# Side-chain replacements in a minibinder against an HTH asnC-type protein

The site on this target, an HTH asnC-type domain-containing protein from Nanoarchaeota, posed a mixed chemical problem. A binder had to cover a patch of aliphatic side chains while also accommodating loops with exposed backbone groups, hydroxyls and charges, which are costly to remove from water without a new partner. All structures and effects described here were computed predictions and may not reflect real binding.

Target sequence: MVRKPEIDNIDERILNLLRDNSRSSYTEIGKMLNLSEGAIRKRVRKMIEEGVIKKFTVVIDYKKVGKVESLTGINVSPEGLLKVIEEIKKIDKIDKIYITSGDHTLIVDIVANSFEELDEIHKKIESIDGVINVYPAPILEIIR

Starting binder, 81 residues: MKKYYELVELLKKLTKEFEKRGDPRAAQILFNDTTILNYYIEIVEINAESDDLEESLEDAEDFAEVARADIKRILEAAAKQ

Folding the sequences together gives this model.
């Protein structure tokens, strides 16, 4: 994606500060940037509205809460991607769907209660018309 | 839209060429690019009468740039062999 950004240098600095610690208060960010809390809040709200910020979330090490997570690659036939995406959206355990270049058409983040359930989800994806191959990639460890 | 259909055909042609050369990695990248470009073309066609048309065209062009860069990189690597 090589569009000219709709954000300015202040917005970039806000994003960097939130990326480093998303629990930073807008007052603290404003102090760091010499802007009011209201100015920071307005910029963050605009970035959410425009889809620059997709969501605020946490990174969870799912193994430590008794679950499994996989960043599964999916390769799709030349004419099948729209239909495959619509079918994948129906699967509750898929948290994120990315269209990617490179070796895979899609990478999906699957959070399952067990490796057995993960296998069932992979088989369900494999059965979708237009899916050529599924490439499981269970996350073994989050290093950073 | 004509430029995107032409790029799809080029991607298909190059996919087959790199399969014949025995370069399955390059062929897979070009094949995947074909699939993705077809997807963005379809979205543009779905949105032809929609307020979302311009965004859909921007998305297609963004990806077309990625696909063209992939073609360039793959052809340059092949020329060095």
């Amino acid at each position: 994606m090589v569009r000219k950004p709709e954000i300015d240098n202040i917005d970039e600095r806000i994003l960097n500060l939130l990326r480093d610690n998303s629990r930073s208060s807008y007052t603290e960010i404003g102090k760091m940037l010499n802007l009011s809390e209201g100015a920071i809040r307005k910029r963050v709200r605009k970035m959410i509205e425009e889809g620059v910020i997709k969501k605020f979330t946490v990174v969870i090490d799912y193994k430590k809460v008794g679950k499994v997570e996989s960043l599964t690659g999916i390769n799709v036939s030349p004419e099948g991607l729209l239909k495959v995406i619509e079918e994948i959206k129906k699967i509750d355990k898929i948290d994120k769907i990315y269209i990617t270049s490179g070796d895979h058409t899609l990478i999906v983040d699957i959070v399952a209660n067990s490796f057995e359930e993960l296998d069932e989800i992979h088989k369900k994806i494999e059965s979708i018309d237009g899916v050529i191959n599924v490439y499981p990639a269970p996350i073994l460890e989050i290093i950073r | 839209m004509k430029k995107y259909y032409e790029l799809v055909e080029l991607l298909k042609k190059l996919t087959k060429e790199f399969e014949k050369r025995g370069d399955p990695r390059a062929a897979q990248i070009l094949f995947n690019d074909t699939t993705i470009l077809n997807y963005y073309i379809e979205i543009v066609e779905i949105n032809a009468e929609s307020d979302d048309l311009e965004e859909s065209l921007e998305d297609a062009e963004d990806f077309a740039e990625v696909a063209r860069a992939d073609i360039k990189r793959i052809l340059e690597a092949a020329a060095k062999q």

In the starting model, binder helix 2 lay across target Pro78, Leu81, Leu82, Ile85 and Ile99 and reached the loop around target Gly102. Acidic residues on binder helix 3 faced target Arg3. Each round made replacements in the best binder so far, called the template.

## Round 1: Thr34 to Ile

Binder Thr34, on helix 2, only grazed target Pro78. For its replacement by Ile, the predicted outcome was a gain of affinity, and the variant became the template. Ile34 also just brushed the proline, while binder Ile36 gained a contact with target Thr105. A nonpolar neighbour may suit the proline ring, but the contacts did not clearly explain the gain.

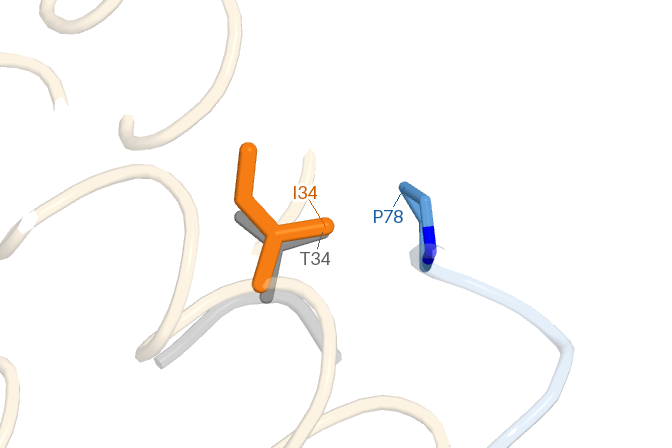
Binder Thr34 (gray) to Ile (orange), beside target Pro78 (blue). Only one of the repeated predictions is pictured each time, with dashes for its possible hydrogen bonds; the text counts only contacts that most of the models share.

## Round 2: Glu55 to Ile, Asp59 to Tyr and Phe63 to Leu

On the template's helix 3, Glu55 and Asp59 had no persistent target contact, and Phe63 lightly touched target Ser101. The three replacements compromised predicted affinity and were discarded. None of the new residues engaged the target, and binder Asp62 lost its salt bridge to target Arg3. Reduced negative charge near that arginine may have contributed, although no single replacement could be blamed.

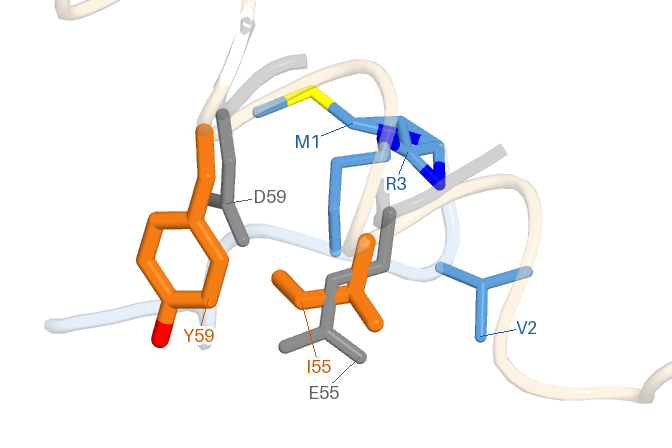
Binder Glu55 to Ile and Asp59 to Tyr, with target Met1, Val2 and Arg3.

## Round 3: Glu58 to Ala

Binder Glu58, on helix 3, made marginal contact with target Arg3. With Ala in its place, modelled binding was essentially unaffected, and the template stood. Ala58 rested against the arginine, suggesting that this position did not need a charge.

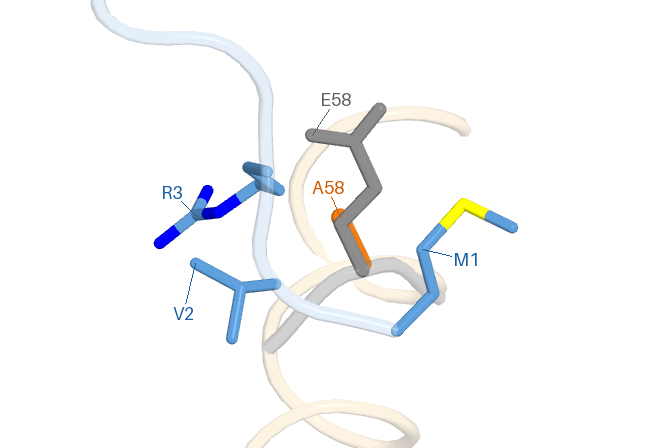
Binder Glu58 to Ala, with target Met1, Val2 and Arg3.

## Round 4: Arg25 to His

Binder Arg25, on helix 2, formed a salt bridge with target Asp103. Incorporating His was not expected to alter affinity, and it was not kept. His25 hydrogen-bonded to the same aspartate, while binder Ile36 lost contact with target Thr105. The ion pair therefore seemed replaceable.

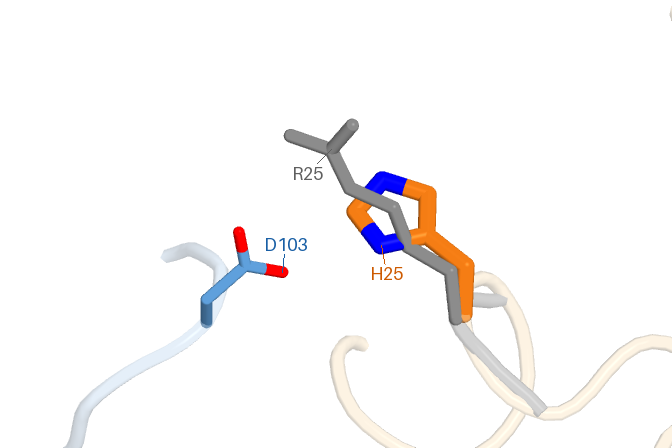
Binder Arg25 to His, with target Asp103.

## Round 5: Val8 to Ile

Binder Val8, on helix 1, had no stable contact with the target. Taken on its own, Val8 to Ile appeared neutral for predicted binding and was set aside. Ile8 made no contact either, as was reasonable for a conservative change away from the interface.

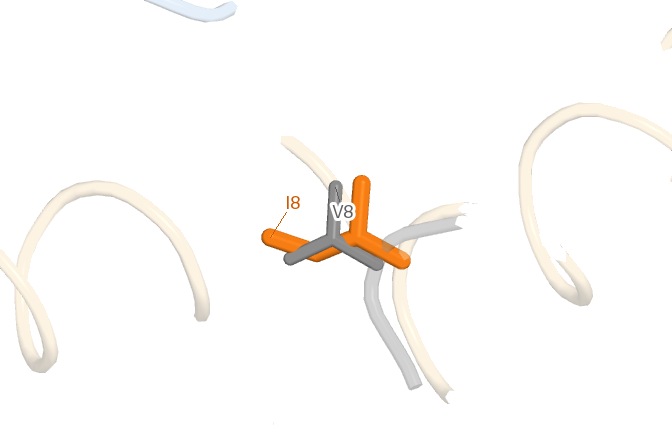
Binder Val8 to Ile, with no target residue near enough to draw.

## Round 6: Arg25 to His, Thr35 to Gln and Asp62 to Tyr

Binder Arg25 and Asp62 formed salt bridges with target Asp103 and Arg3, respectively. Binder Thr35, on helix 2, hydrogen-bonded to the backbone of target Val76 and nestled among target Val76, Ser77, Pro78, Leu81 and Thr105. For the three replacements, the predicted outcome was a large loss of affinity, and they were rejected.

The binder could no longer be placed reliably on the target. Since His25 alone had been tolerated, suspicion fell on the other two changes, particularly the longer Gln in the confined space around position 35.

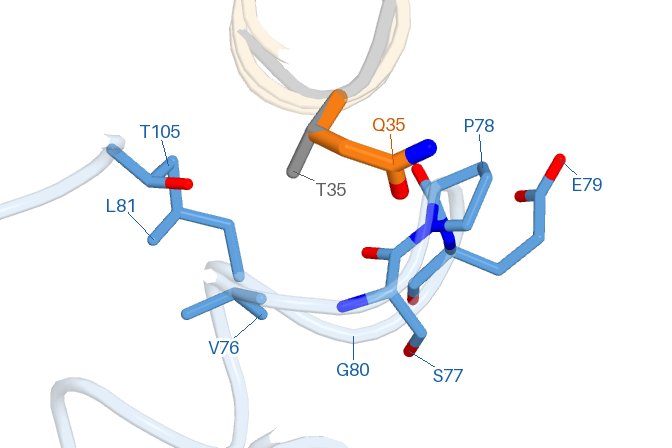
Binder Thr35 to Gln, overlaid on the earlier pose, with target residues including Val76, Pro78, Leu81 and Thr105.

## Round 7: Ile29 to Leu, Tyr39 to Glu and Val66 to Ala

On binder helix 2, Ile29 lay against target Gly102, and Tyr39 covered target Leu81, Leu82, Ile85 and Ile99. Binder Val66, on helix 3, skimmed target Ser101. The replacements severely compromised predicted affinity and were dropped. No dependable bound arrangement emerged. Exchanging an aromatic ring for a carboxylate against a hydrophobic patch was the likeliest cause, although Tyr39 to Glu was not tested alone.

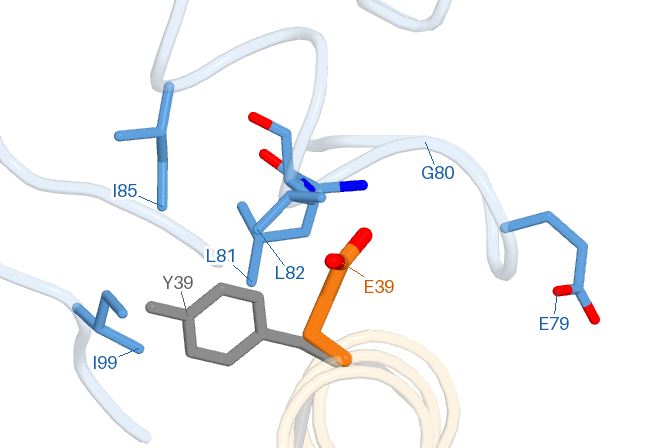
Binder Tyr39 to Glu, overlaid on the earlier pose, with target residues including Leu81, Leu82, Ile85 and Ile99.

## Round 8: Phe31 to Leu, Ile46 to Met and Glu55 to Asn

On binder helix 2, Phe31 sat against target Pro78 and Ile132, and Ile46 grazed target Leu82. Binder Glu55 had no regular partner. With all three replaced, computed binding was about the same, and the template was retained. Leu31 kept only slight contact with target Pro78, while Met46 and Asn55 brushed target Leu82 and Arg3, respectively. The aromatic ring seemed dispensable, unless the other changes offset its loss.

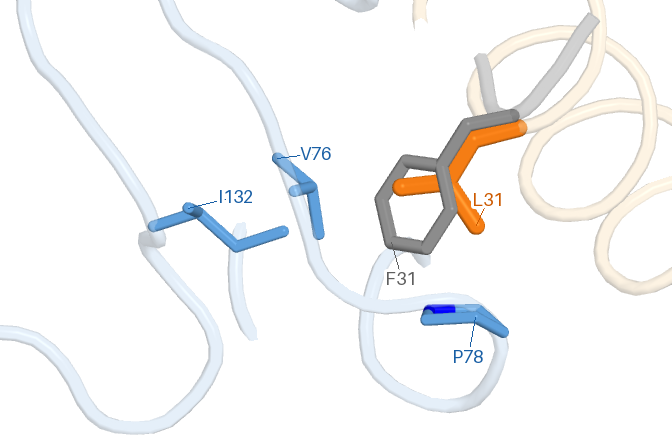
Binder Phe31 to Leu, with target Val76, Pro78 and Ile132.

## Round 9: Arg25 to Ala

Binder Arg25 still paired with target Asp103 in the template. Incorporating Ala was predicted to leave affinity about where it was, so the arginine stayed. Ala25 had no lasting target contact, while binder Glu65 gained packing and a backbone hydrogen bond with target Met1. Together with the His variant, this suggested that the salt bridge contributed little, as is common where water competes for the charges.

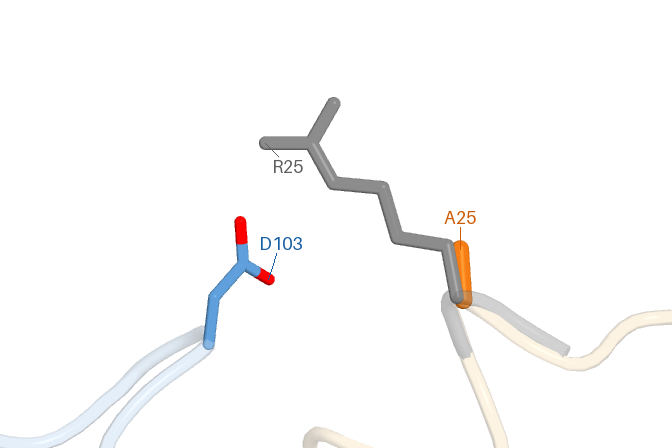
Binder Arg25 to Ala, with target Asp103.

## Round 10: Thr35 to Tyr

Binder Thr35 bonded to the backbone of target Val76 within a close ring of target residues. Taken on its own, Thr35 to Tyr appeared to disfavor modelled binding strongly, and it was rejected. The complex had no credible pose. The bulky ring probably could neither fit the space nor preserve the hydrogen bond, a reading also consistent with the earlier Gln35 variant.

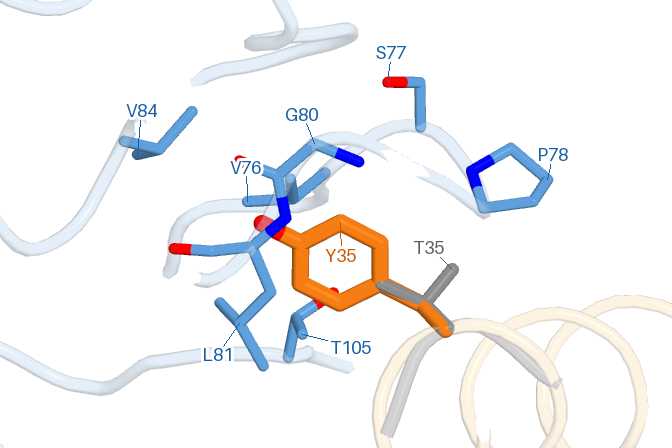
Binder Thr35 to Tyr, overlaid on the earlier pose, with target residues including Val76, Pro78, Leu81 and Thr105.

## Round 11: Asp62 to Glu

Binder Asp62, on helix 3, formed a salt bridge with target Arg3. For its replacement by Glu, the predicted outcome was no appreciable change in affinity, and the template stood. Glu62 held no consistent contact, binder Gln28 met target Asp103, and binder Ile36 parted from target Thr105. This bridge thus appeared nonessential, and its loss alone was unlikely to explain round 2.

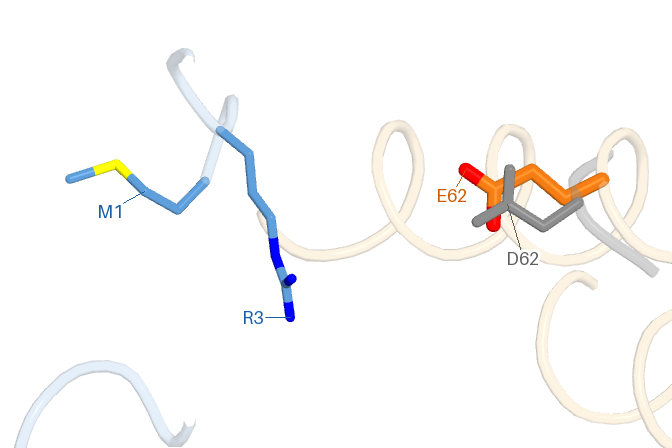
Binder Asp62 to Glu, with target Met1 and Arg3.

## Round 12: Glu42 to Gln

Binder Glu42, on helix 2, leaned on target Leu82. The Gln replacement spared predicted affinity but was not adopted. Gln42 only grazed target Glu79 and Leu82, and binder Ile36 again lost target Thr105. Neither charge nor close packing seemed important at position 42.

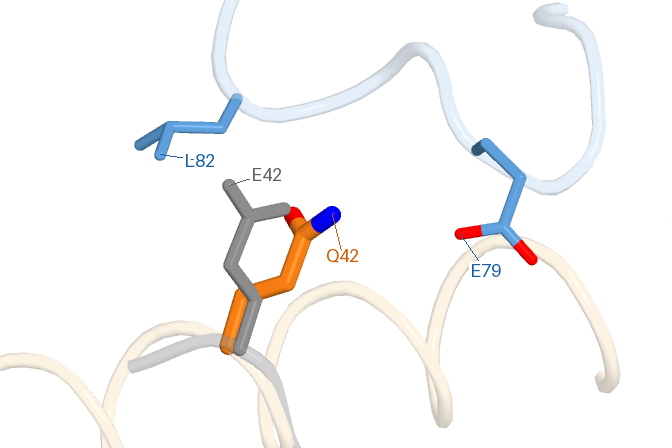
Binder Glu42 to Gln, with target Glu79 and Leu82.

## Round 13: Glu55 to Asp

Binder Glu55, on helix 3, lacked a stable target partner. When it was shortened to Asp, modelled binding was largely unaffected, and the template was kept. Asp55 likewise had no partner, which probably explained the tolerance. The contact between binder Ile36 and target Thr105 lapsed without evident cost.

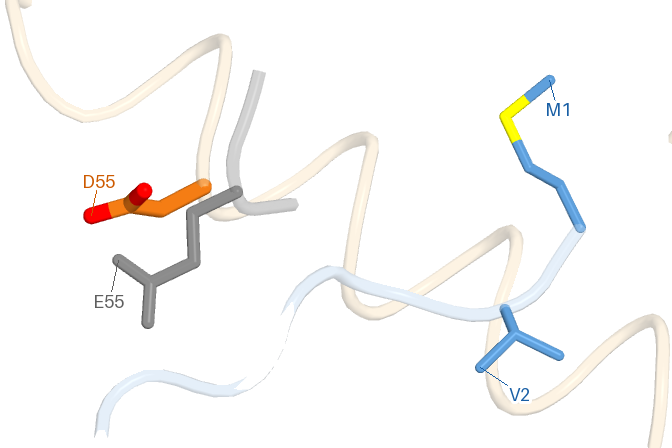
Binder Glu55 to Asp, with target Met1 and Val2.

## Round 14: Val44 to Ala, Glu58 to Met and Asp70 to Asn

Binder Val44, on helix 2, did not engage the target, while Glu58 and Asp70 on helix 3 lightly touched target Arg3 and Ser101, respectively. Incorporating the three replacements was expected to boost affinity, and this variant became the template.

Binder Met58 lay against target Arg3, and both Asn70 and the unchanged binder Asp33 hydrogen-bonded to target Ser101. Ala44 made no contact, and binder Ile36 lost target Thr105. The bonds to the serine offered a plausible explanation, since Ala58 had also contacted the arginine without benefit, but the three contributions were not separated.

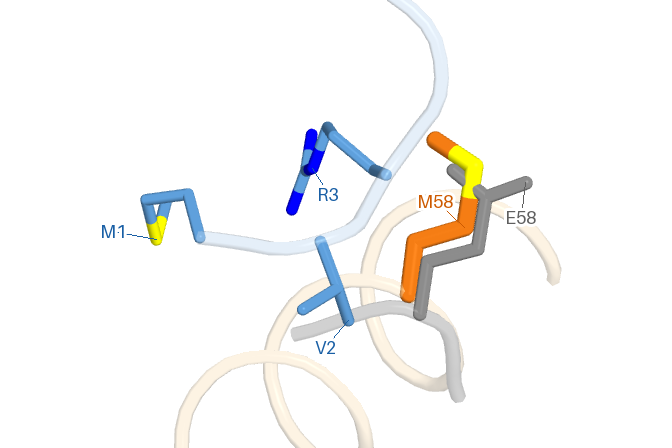
Binder Glu58 to Met, with target Met1, Val2 and Arg3.

## Round 15: Lys3 to Glu, Ala60 to Leu and Ala77 to Glu

Binder Lys3, on helix 1, and Ala60 and Ala77, on helix 3, had no sustained target contacts. Taken together, their replacements appeared neutral for predicted binding and were not retained. The new residues also stayed off the target, so the added bulk and negative charge presumably had little to act on.

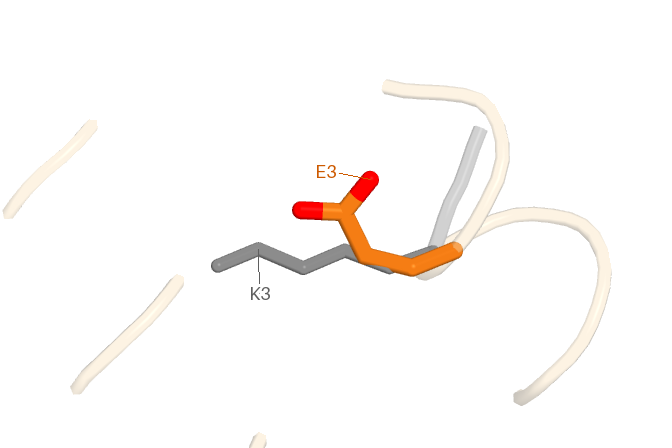
Binder Lys3 to Glu, with no target residue near enough to draw.

## Round 16: Lys13 to Arg, Glu19 to Lys and Asp51 to Glu

Binder Lys13 and Glu19, on helix 1, and Asp51, in a loop, lay outside the interface. For their replacements, the predicted outcome was essentially unchanged affinity, and the template remained. None gained a target contact, which probably explained why even a charge reversal was tolerated.

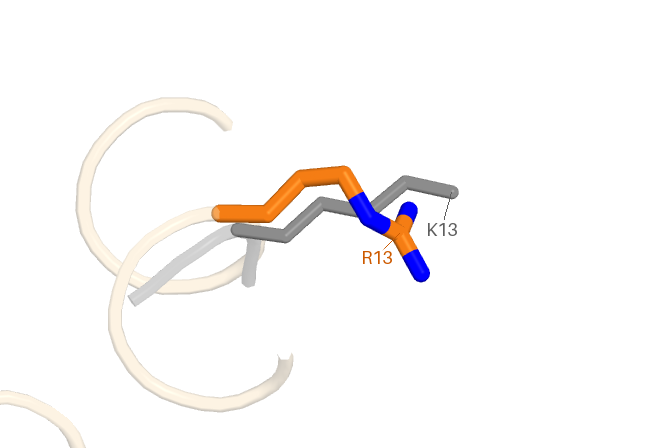
Binder Lys13 to Arg, with no target residue within drawing range.

## Round 17: Tyr5 to Phe, Glu19 to Lys and Asp51 to Glu

Binder Tyr5, on helix 1, had no regular target partner, and neither did Glu19 or Asp51. The replacements spared computed affinity and were not carried forward. No new contacts formed, again suggesting that these positions had little bearing on recognition.

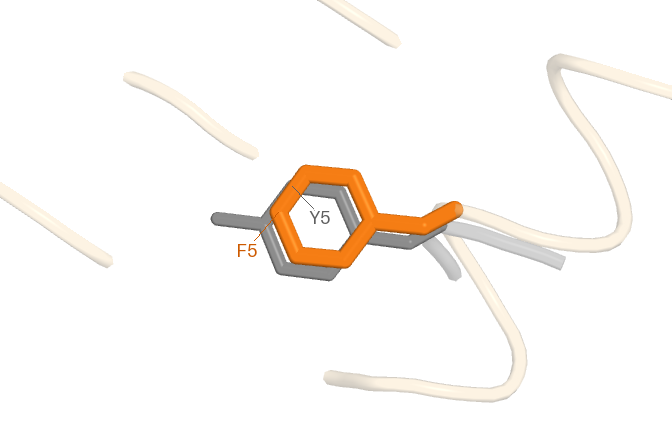
Binder Tyr5 to Phe, with no target residue close enough to show.

## Round 18: Leu30 to Phe

Binder Leu30 sat on helix 2 between two interface residues but made no persistent target contact itself. With Phe in its place, modelled binding was about the same, and the template stood. Phe30 found no partner either, probably because this position faced away from the target.

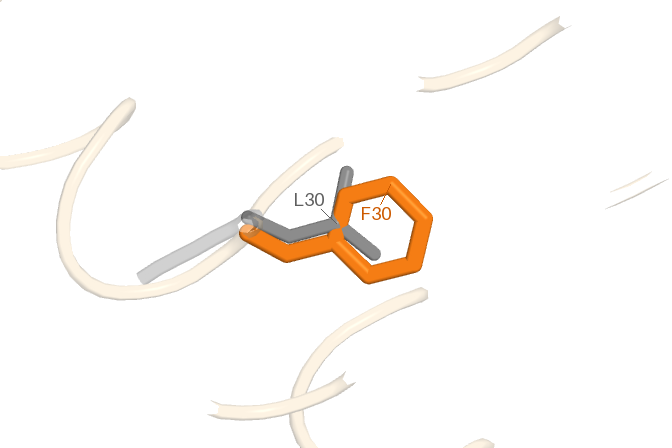
Binder Leu30 to Phe, with no target residue near enough to draw.

## The final design and the preferences of the site

The best design was the round 14 template, carrying Thr34 to Ile, Val44 to Ala, Glu58 to Met and Asp70 to Asn. Its predicted binding was far better than that of the starting binder, and its interface was modelled with confidence.

Final binder: MKKYYELVELLKKLTKEFEKRGDPRAAQILFNDITILNYYIEIAEINAESDDLEESLMDAEDFAEVARANIKRILEAAAKQ

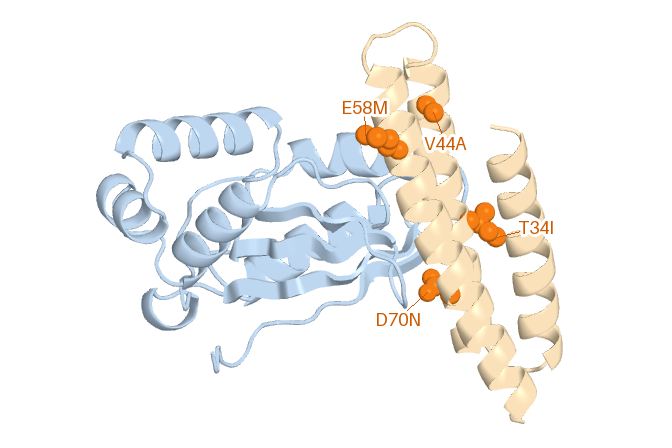
The final complex, with the target in pale blue, the binder in pale orange and the side chains that differ from the start as orange spheres.

The predictions favored an interface carried by binder helix 2. Position 35 called for a small hydrogen-bonding side chain, here Thr, against the backbone of target Val76. Position 39 appeared to need a large, mostly nonpolar one, here Tyr, over target Leu81, Leu82, Ile85 and Ile99. Binder Asn32 and Asn38 bonded to the target backbone and Ile36 met target Ile99, although these three were never varied.

Around this core, the predictions favored Ile over Thr at binder position 34. They also favored Ala44, Met58 and Asn70 as a set, which placed a nonpolar chain against target Arg3 and a neutral amide at target Ser101. The salt bridges from binder positions 25 and 62 were individually dispensable, and most changes away from the interface made little difference. The changes to avoid were added bulk at position 35 and, on the evidence of combined replacements only, a charge at position 39 and the grouping of Ile55, Tyr59 and Leu63 on helix 3.